The target was arsenate reductase from an Ignavibacteriales bacterium, an enzyme that reduces arsenate to arsenite. The site was a patch of loops and neighbouring helix, rich in lysine and arginine.

Target sequence: MKSLNKIKVYEKPTCTTCRKIAKAFSELGVDFEKINYYIDPFTKSKLKSLLIKMKMKPSELLRKNDEAFKKLKSQIEKLNENEILDLMIKNPDLVQRPIVEKGDKAILARPPERIKEII

Starting minibinder, 64 residues: GPNPYKYSDDDLGIMTPEQAEAFMEEFKKDAKDDGEEEAKEMMKEMKAKASPENAAVILAFILQ

Structure prediction before any mutation:
Amino acid sequence: MKSLNKIKVYEKPTCTTCRKIAKAFSELGVDFEKINYYIDPFTKSKLKSLLIKMKMKPSELLRKNDEAFKKLKSQIEKLNENEILDLMIKNPDLVQRPIVEKGDKAILARPPERIKEII
Amino acid sequence: GPNPYKYSDDDLGIMTPEQAEAFMEEFKKDAKDDGEEEAKEMMKEMKAKASPENAAVILAFILQ
């Protein structure tokens, strides 16, 4: 049975913050679904929807410490927000995680304690 | 080459040692990028779930 308003966590399995919130949800008995966006990639419409729910611009969701960002920094500085969104679709390493979605709400769970805002 | 992006902790009992090594390299990279101080404890949790062969791989990363 698909849970109405089931919590979805958009994640990368090796991400340390992703591991922390998955453990927290399990310990709290919260039903949730993990979505590995390296295997099931974001569509542009899905990522745009998540950004709207999080009240964030694409540029605010960039992983600026990541090697992929550093390699693309000069290019990114010349791009508008829509172009940054397109680049994020092609380069999942650029996307901050974990993203937690519940119905019409979403948050970037950094720091992981932010999950309290959506459970 | 192995694809570390598709595996999770649930696969540590069945992945090949080469796949486990790629998974651990990606974990180390993510832990470094995120500044995670608890990475070593997380690797110990991974080791506890792993097959004997993969546990040996993970131990090598813990001891680095």

On the target, the stretch from Lys12 to Thr17 was flanked by Arg19, Lys20, Lys23, Arg63, Arg97 and Arg110. The binder met this surface with two helices and nearby loops. Nothing was measured at the bench: all structures and effects described here were computed predictions. Each design was compared with the running best, initially the starting sequence.

The first design combined p.Phe23Glu and p.Glu38Gln, and gave a large predicted loss. The binder's Phe23, in helix 1, had rested against target Thr14, while its loop residue Glu38 had formed a salt bridge with target Lys20. The mutant could not be placed reliably, and the effects of losing the ring and changing the charges could not be separated.

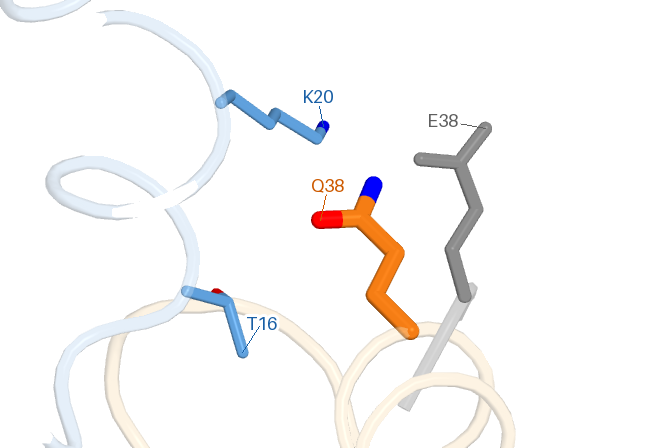
The p.Glu38Gln mutation, with the old side chain in gray, the new one in orange, and target Thr16 and Lys20 in blue. Each close-up shows one of several predicted models, with close polar atoms joined by dashes; only those that persist from model to model count as bonds in the text.

With p.Phe23Leu and p.Asp33Met, both in helix 1, computed binding went down sharply. Leucine only grazed target Thr14. Asp33 had paired with target Arg63 while lying near the like-charged Asp66; methionine lay against both and against Asn65, but could form no salt bridge. Binder Asp34 also lost its hydrogen bond to target Thr16.

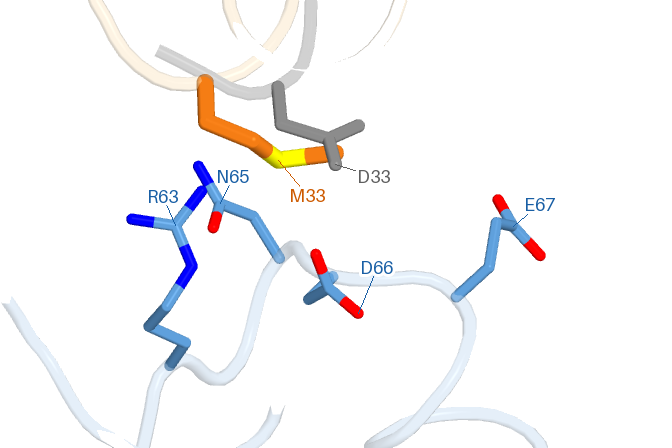
The p.Asp33Met mutation beside target Arg63, Asn65 and Asp66.

A design carrying p.Asp9Tyr and p.Glu26Trp was expected to be a much weaker binder. Loop residue Asp9 had bridged to target Arg19, and Glu26 in helix 1 to target Lys12. Both acids became bulky neutral rings, plausibly a poor match for these positive partners, and no dependable complex emerged.

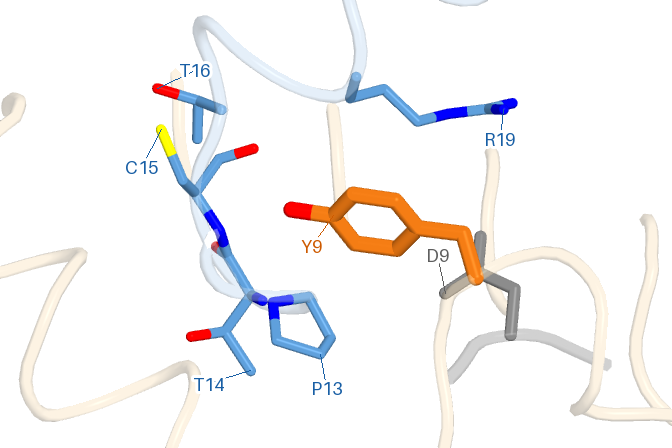
The p.Asp9Tyr mutation with target Pro13, Thr14 and Arg19.

Predicted affinity decreased with p.Phe27Thr. From helix 1, the phenylalanine had spanned target Thr14, Thr16 and Arg19, whereas the short threonine reached only Thr14. New polar contacts elsewhere apparently did not make up for the lost coverage.

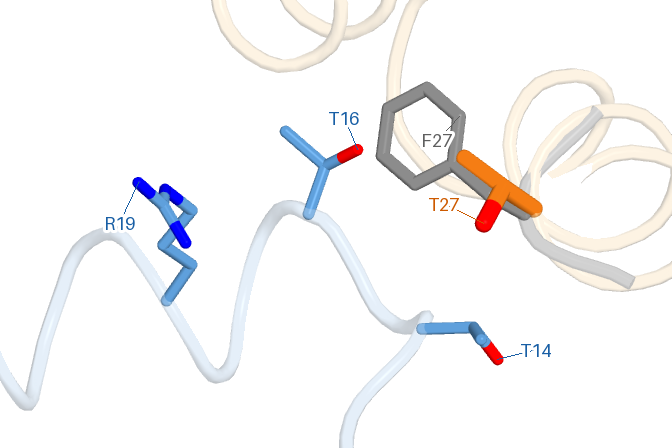
The p.Phe27Thr mutation facing target Thr14, Thr16 and Arg19.

On its own, p.Asp33Thr left computed binding about the same, and it was not kept. Threonine settled against target Asn65, with a backbone hydrogen bond. Giving up the attraction to target Arg63 may have been balanced by this contact and by relief from repulsion with target Asp66.

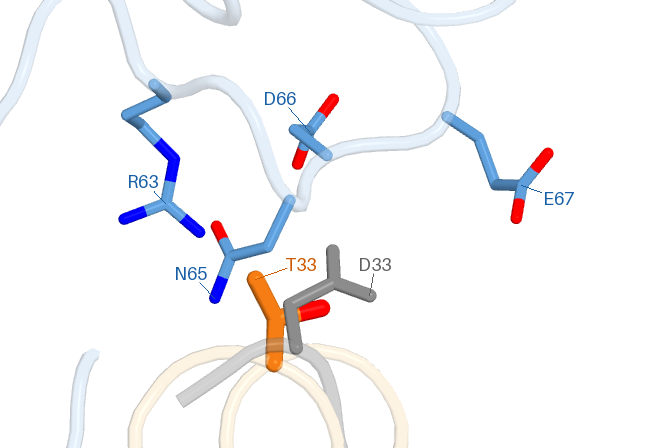
The p.Asp33Thr mutation near target Arg63, Asn65 and Asp66.

The single mutation p.Phe23Leu produced a predicted loss. Leucine again made little contact with target Thr14, suggesting that a flat ring filled this space better. The loss was smaller than with p.Asp33Met alongside, so methionine had probably added to the damage in that pair.

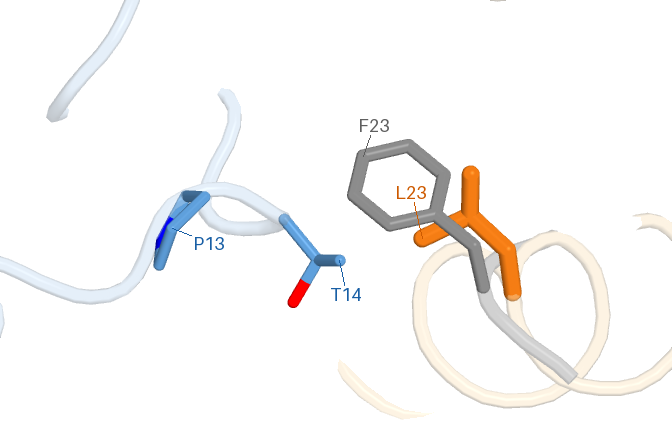
The p.Phe23Leu mutation next to target Pro13 and Thr14.

Pairing p.Phe23Tyr with p.Asp33Thr brought a predicted gain, and this design became the running best. Tyrosine kept an aromatic ring against target Thr14, and threonine again engaged target Asn65. Because p.Asp33Thr alone had been neutral, the gain probably came from tyrosine or from the combination, although no new contact explained what its hydroxyl added.

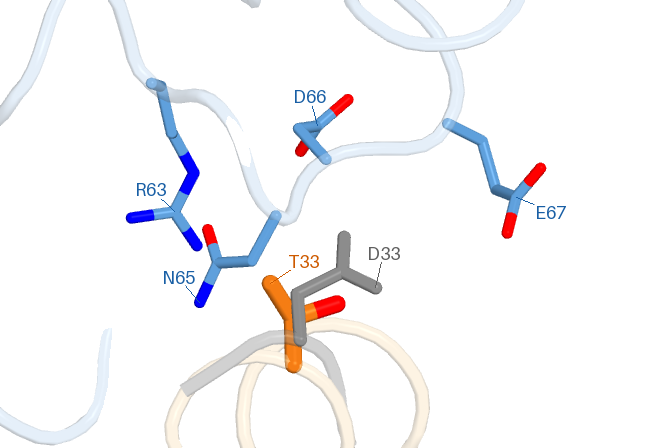
The p.Asp33Thr mutation in the paired design, with target Arg63, Asn65 and Asp66.

When p.Asp30Leu and p.Asp34Phe were added in helix 1, predicted affinity decreased steeply. Asp30 had formed salt bridges with target Lys12 and Arg97 and a hydrogen bond with Thr14, while Asp34 had paired with target Arg63 and Arg110. Hydrophobic side chains could supply none of these interactions, a likely reason why the binder's position became uncertain.

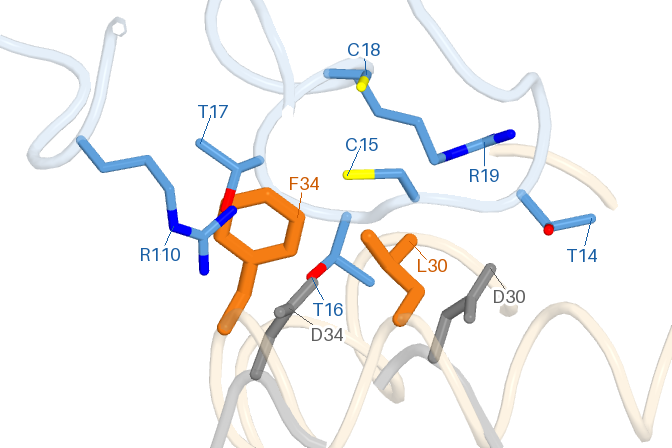
The p.Asp30Leu and p.Asp34Phe mutations laid onto the earlier design's pose, with target Thr14, Cys15, Thr16 and Arg110.

Computed binding went up with p.Tyr5Thr, which was carried forward. In the binder's N-terminal loop, threonine kept the backbone hydrogen bond to target Asn36 and the contact with Tyr38, but no longer touched Lys12. Elsewhere, binder Asp34 gained a salt bridge to target Arg97 and binder Gly35 a backbone hydrogen bond to target Thr16, while binder Glu36 lost its contacts. The smaller residue may have let the interface settle differently.

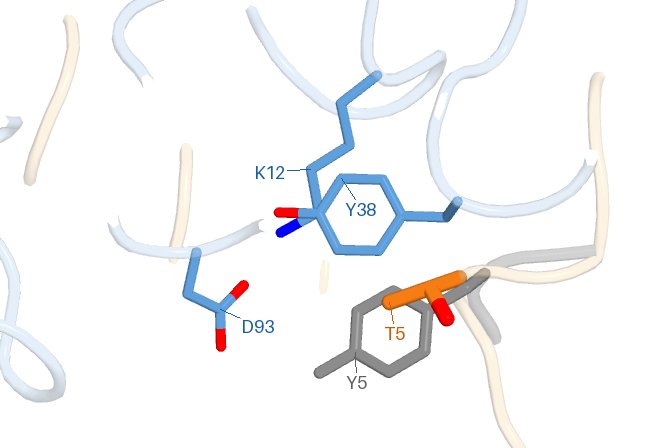
The p.Tyr5Thr mutation with target Lys12, Tyr38 and Asp93.

The charge reversal p.Glu45Arg, in helix 2, left predicted affinity essentially unchanged and was not retained. The salt bridge to target Lys23 disappeared and arginine found no lasting partner, so that bridge seemed to contribute little.

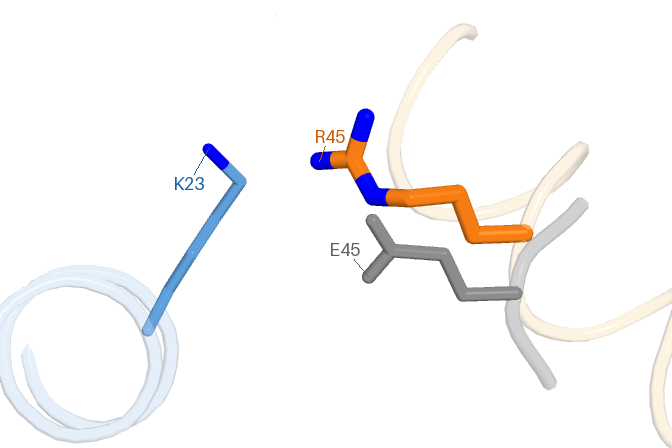
The p.Glu45Arg mutation and target Lys23.

Next, p.Asp9Asn caused a large predicted loss. Asparagine preserved the size of this loop residue but removed its charge, reducing the salt bridge with target Arg19 to a faint contact. Neighbouring Ser8 also came away from target Pro13. So close a substitution pointed to the negative charge itself as the important feature.

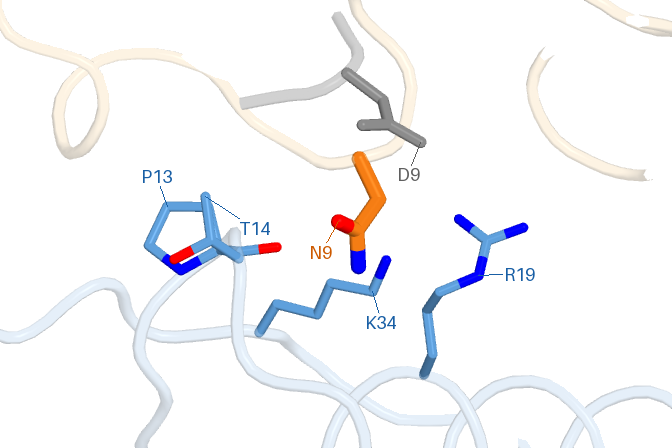
The p.Asp9Asn mutation near target Pro13, Thr14 and Arg19.

With p.Glu26Tyr and p.Asp30Tyr together, the design was expected to be a far weaker binder. Both acids had lain against target Lys12 and Thr14 and paired with the lysine's charge. The mutant had no trustworthy placement; lost charge and crowding by the rings were both possible causes.

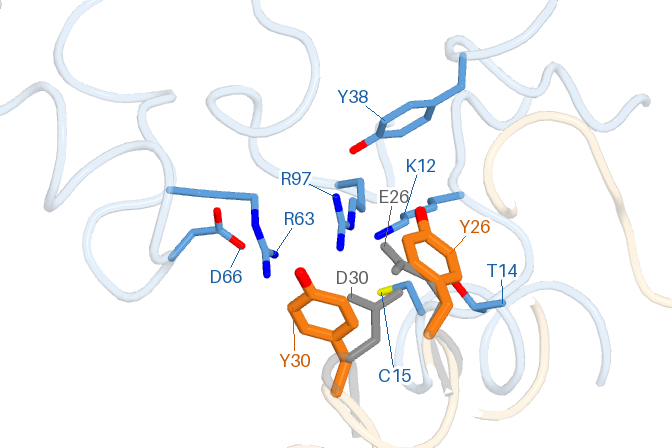
The p.Glu26Tyr and p.Asp30Tyr mutations laid onto the earlier design's pose, with target Lys12, Thr14 and Arg97.

Predicted affinity increased with p.Tyr7Phe and p.Glu21Leu, and both joined the running best. Loop position 7 only brushed target Pro13 and Asn36 before and after, and position 21 in helix 1 had no persistent target contact with either side chain. The contacts did not explain the gain, and neither mutation was tested alone.

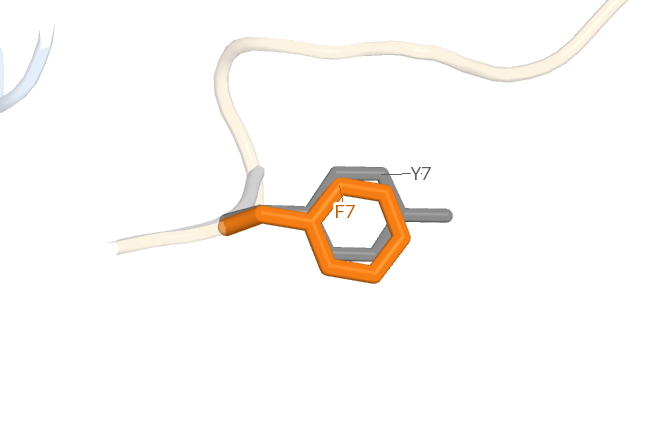
The p.Tyr7Phe mutation, with no target residue near enough to draw.

Combining p.Asp9Leu and p.Asp34Tyr sent computed binding far down. Asp9 had paired with target Arg19, and Asp34 by now sat against target Cys15 while bridging to Arg63, Arg97 and Arg110. Removing both charges probably deprived these arginines of favorable partners, though the resulting complex was too uncertain to interpret.

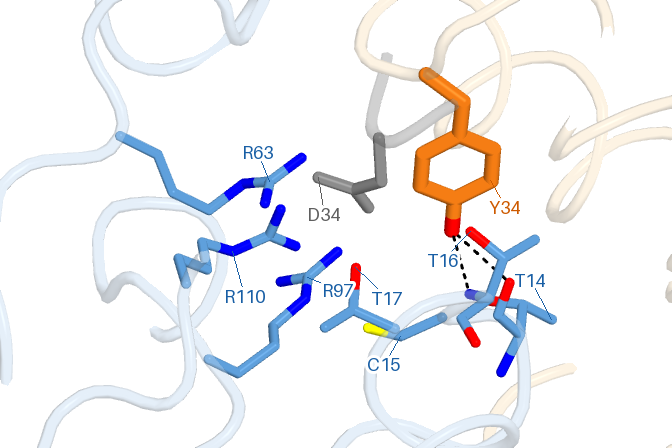
The p.Asp34Tyr mutation among target Cys15, Arg63, Arg97 and Arg110.

The mutations p.Tyr23Leu and p.Met46His gave a large predicted loss. Tyr23 had covered target Thr14, and Met46 in helix 2 had leaned on target Arg19. No reliable arrangement was found for the mutant. The result agreed with the earlier leucines at position 23, but histidine's share remained unknown.

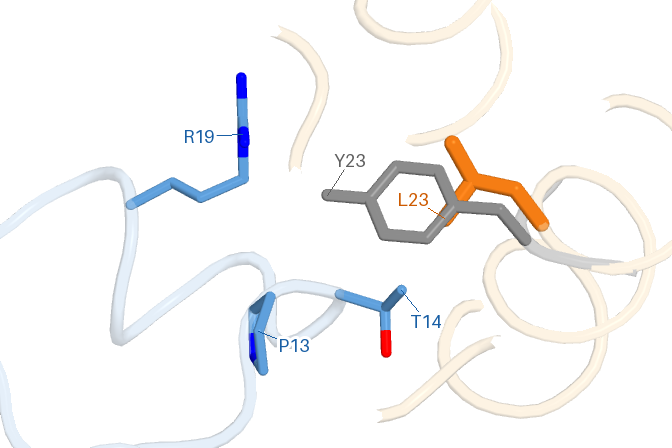
The p.Tyr23Leu mutation beside target Pro13, Thr14 and Arg19.

With p.Glu26Phe and p.Glu45Gln, predicted affinity decreased greatly. Phenylalanine still lay against target Lys12 and Thr14 but lacked the salt bridge to the lysine, and glutamine lost hold of target Lys23. Since arginine had been tolerated at position 45, the change at 26 was the likelier cause, although it was not isolated.

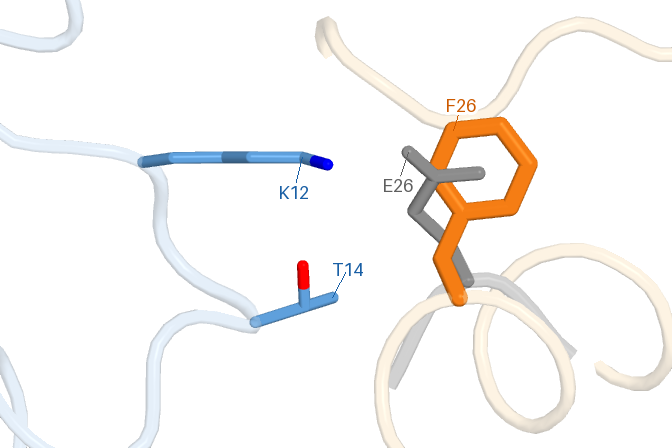
The p.Glu26Phe mutation with target Lys12 and Thr14.

The best design overall carried p.Tyr5Thr, p.Tyr7Phe, p.Glu21Leu, p.Phe23Tyr and p.Asp33Thr, and was expected to be a much stronger binder than the starting design.

Final sequence: GPNPTKFSDDDLGIMTPEQALAYMEEFKKDAKTDGEEEAKEMMKEMKAKASPENAAVILAFILQ

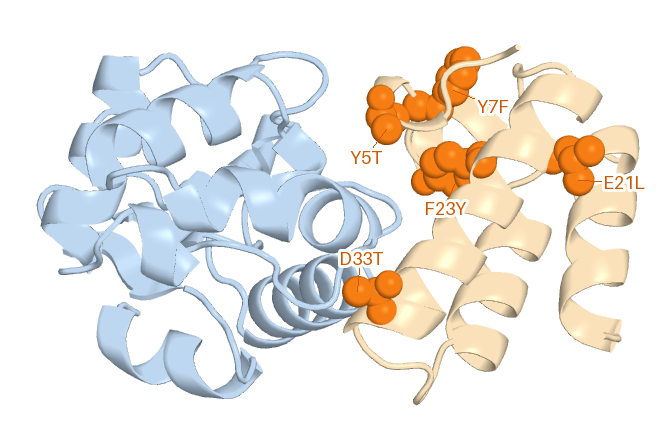
The whole final complex, with the target in pale blue, the binder in pale orange, and side chains that differ from the start as orange spheres.

Taken together, the predictions favored a binder that met this positive site with well-placed acids. The clearest case was Asp9, opposite target Arg19. Binder Glu26, Asp30 and Asp34 between them engaged target Lys12, Arg63, Arg97 and Arg110, and also appeared worth keeping, although they were only mutated in pairs. The predictions further favored aromatic rings at binder positions 23 and 27, over target Thr14, and threonine over tyrosine at position 5. Phe7 and Leu21 were favored as a pair, while position 33 tolerated threonine and position 45 tolerated a reversed charge. The changes to avoid were neutralizing Asp9, trading the acids at 26, 30 and 34 for bulky uncharged residues, and replacing the rings at 23 or 27 with smaller side chains.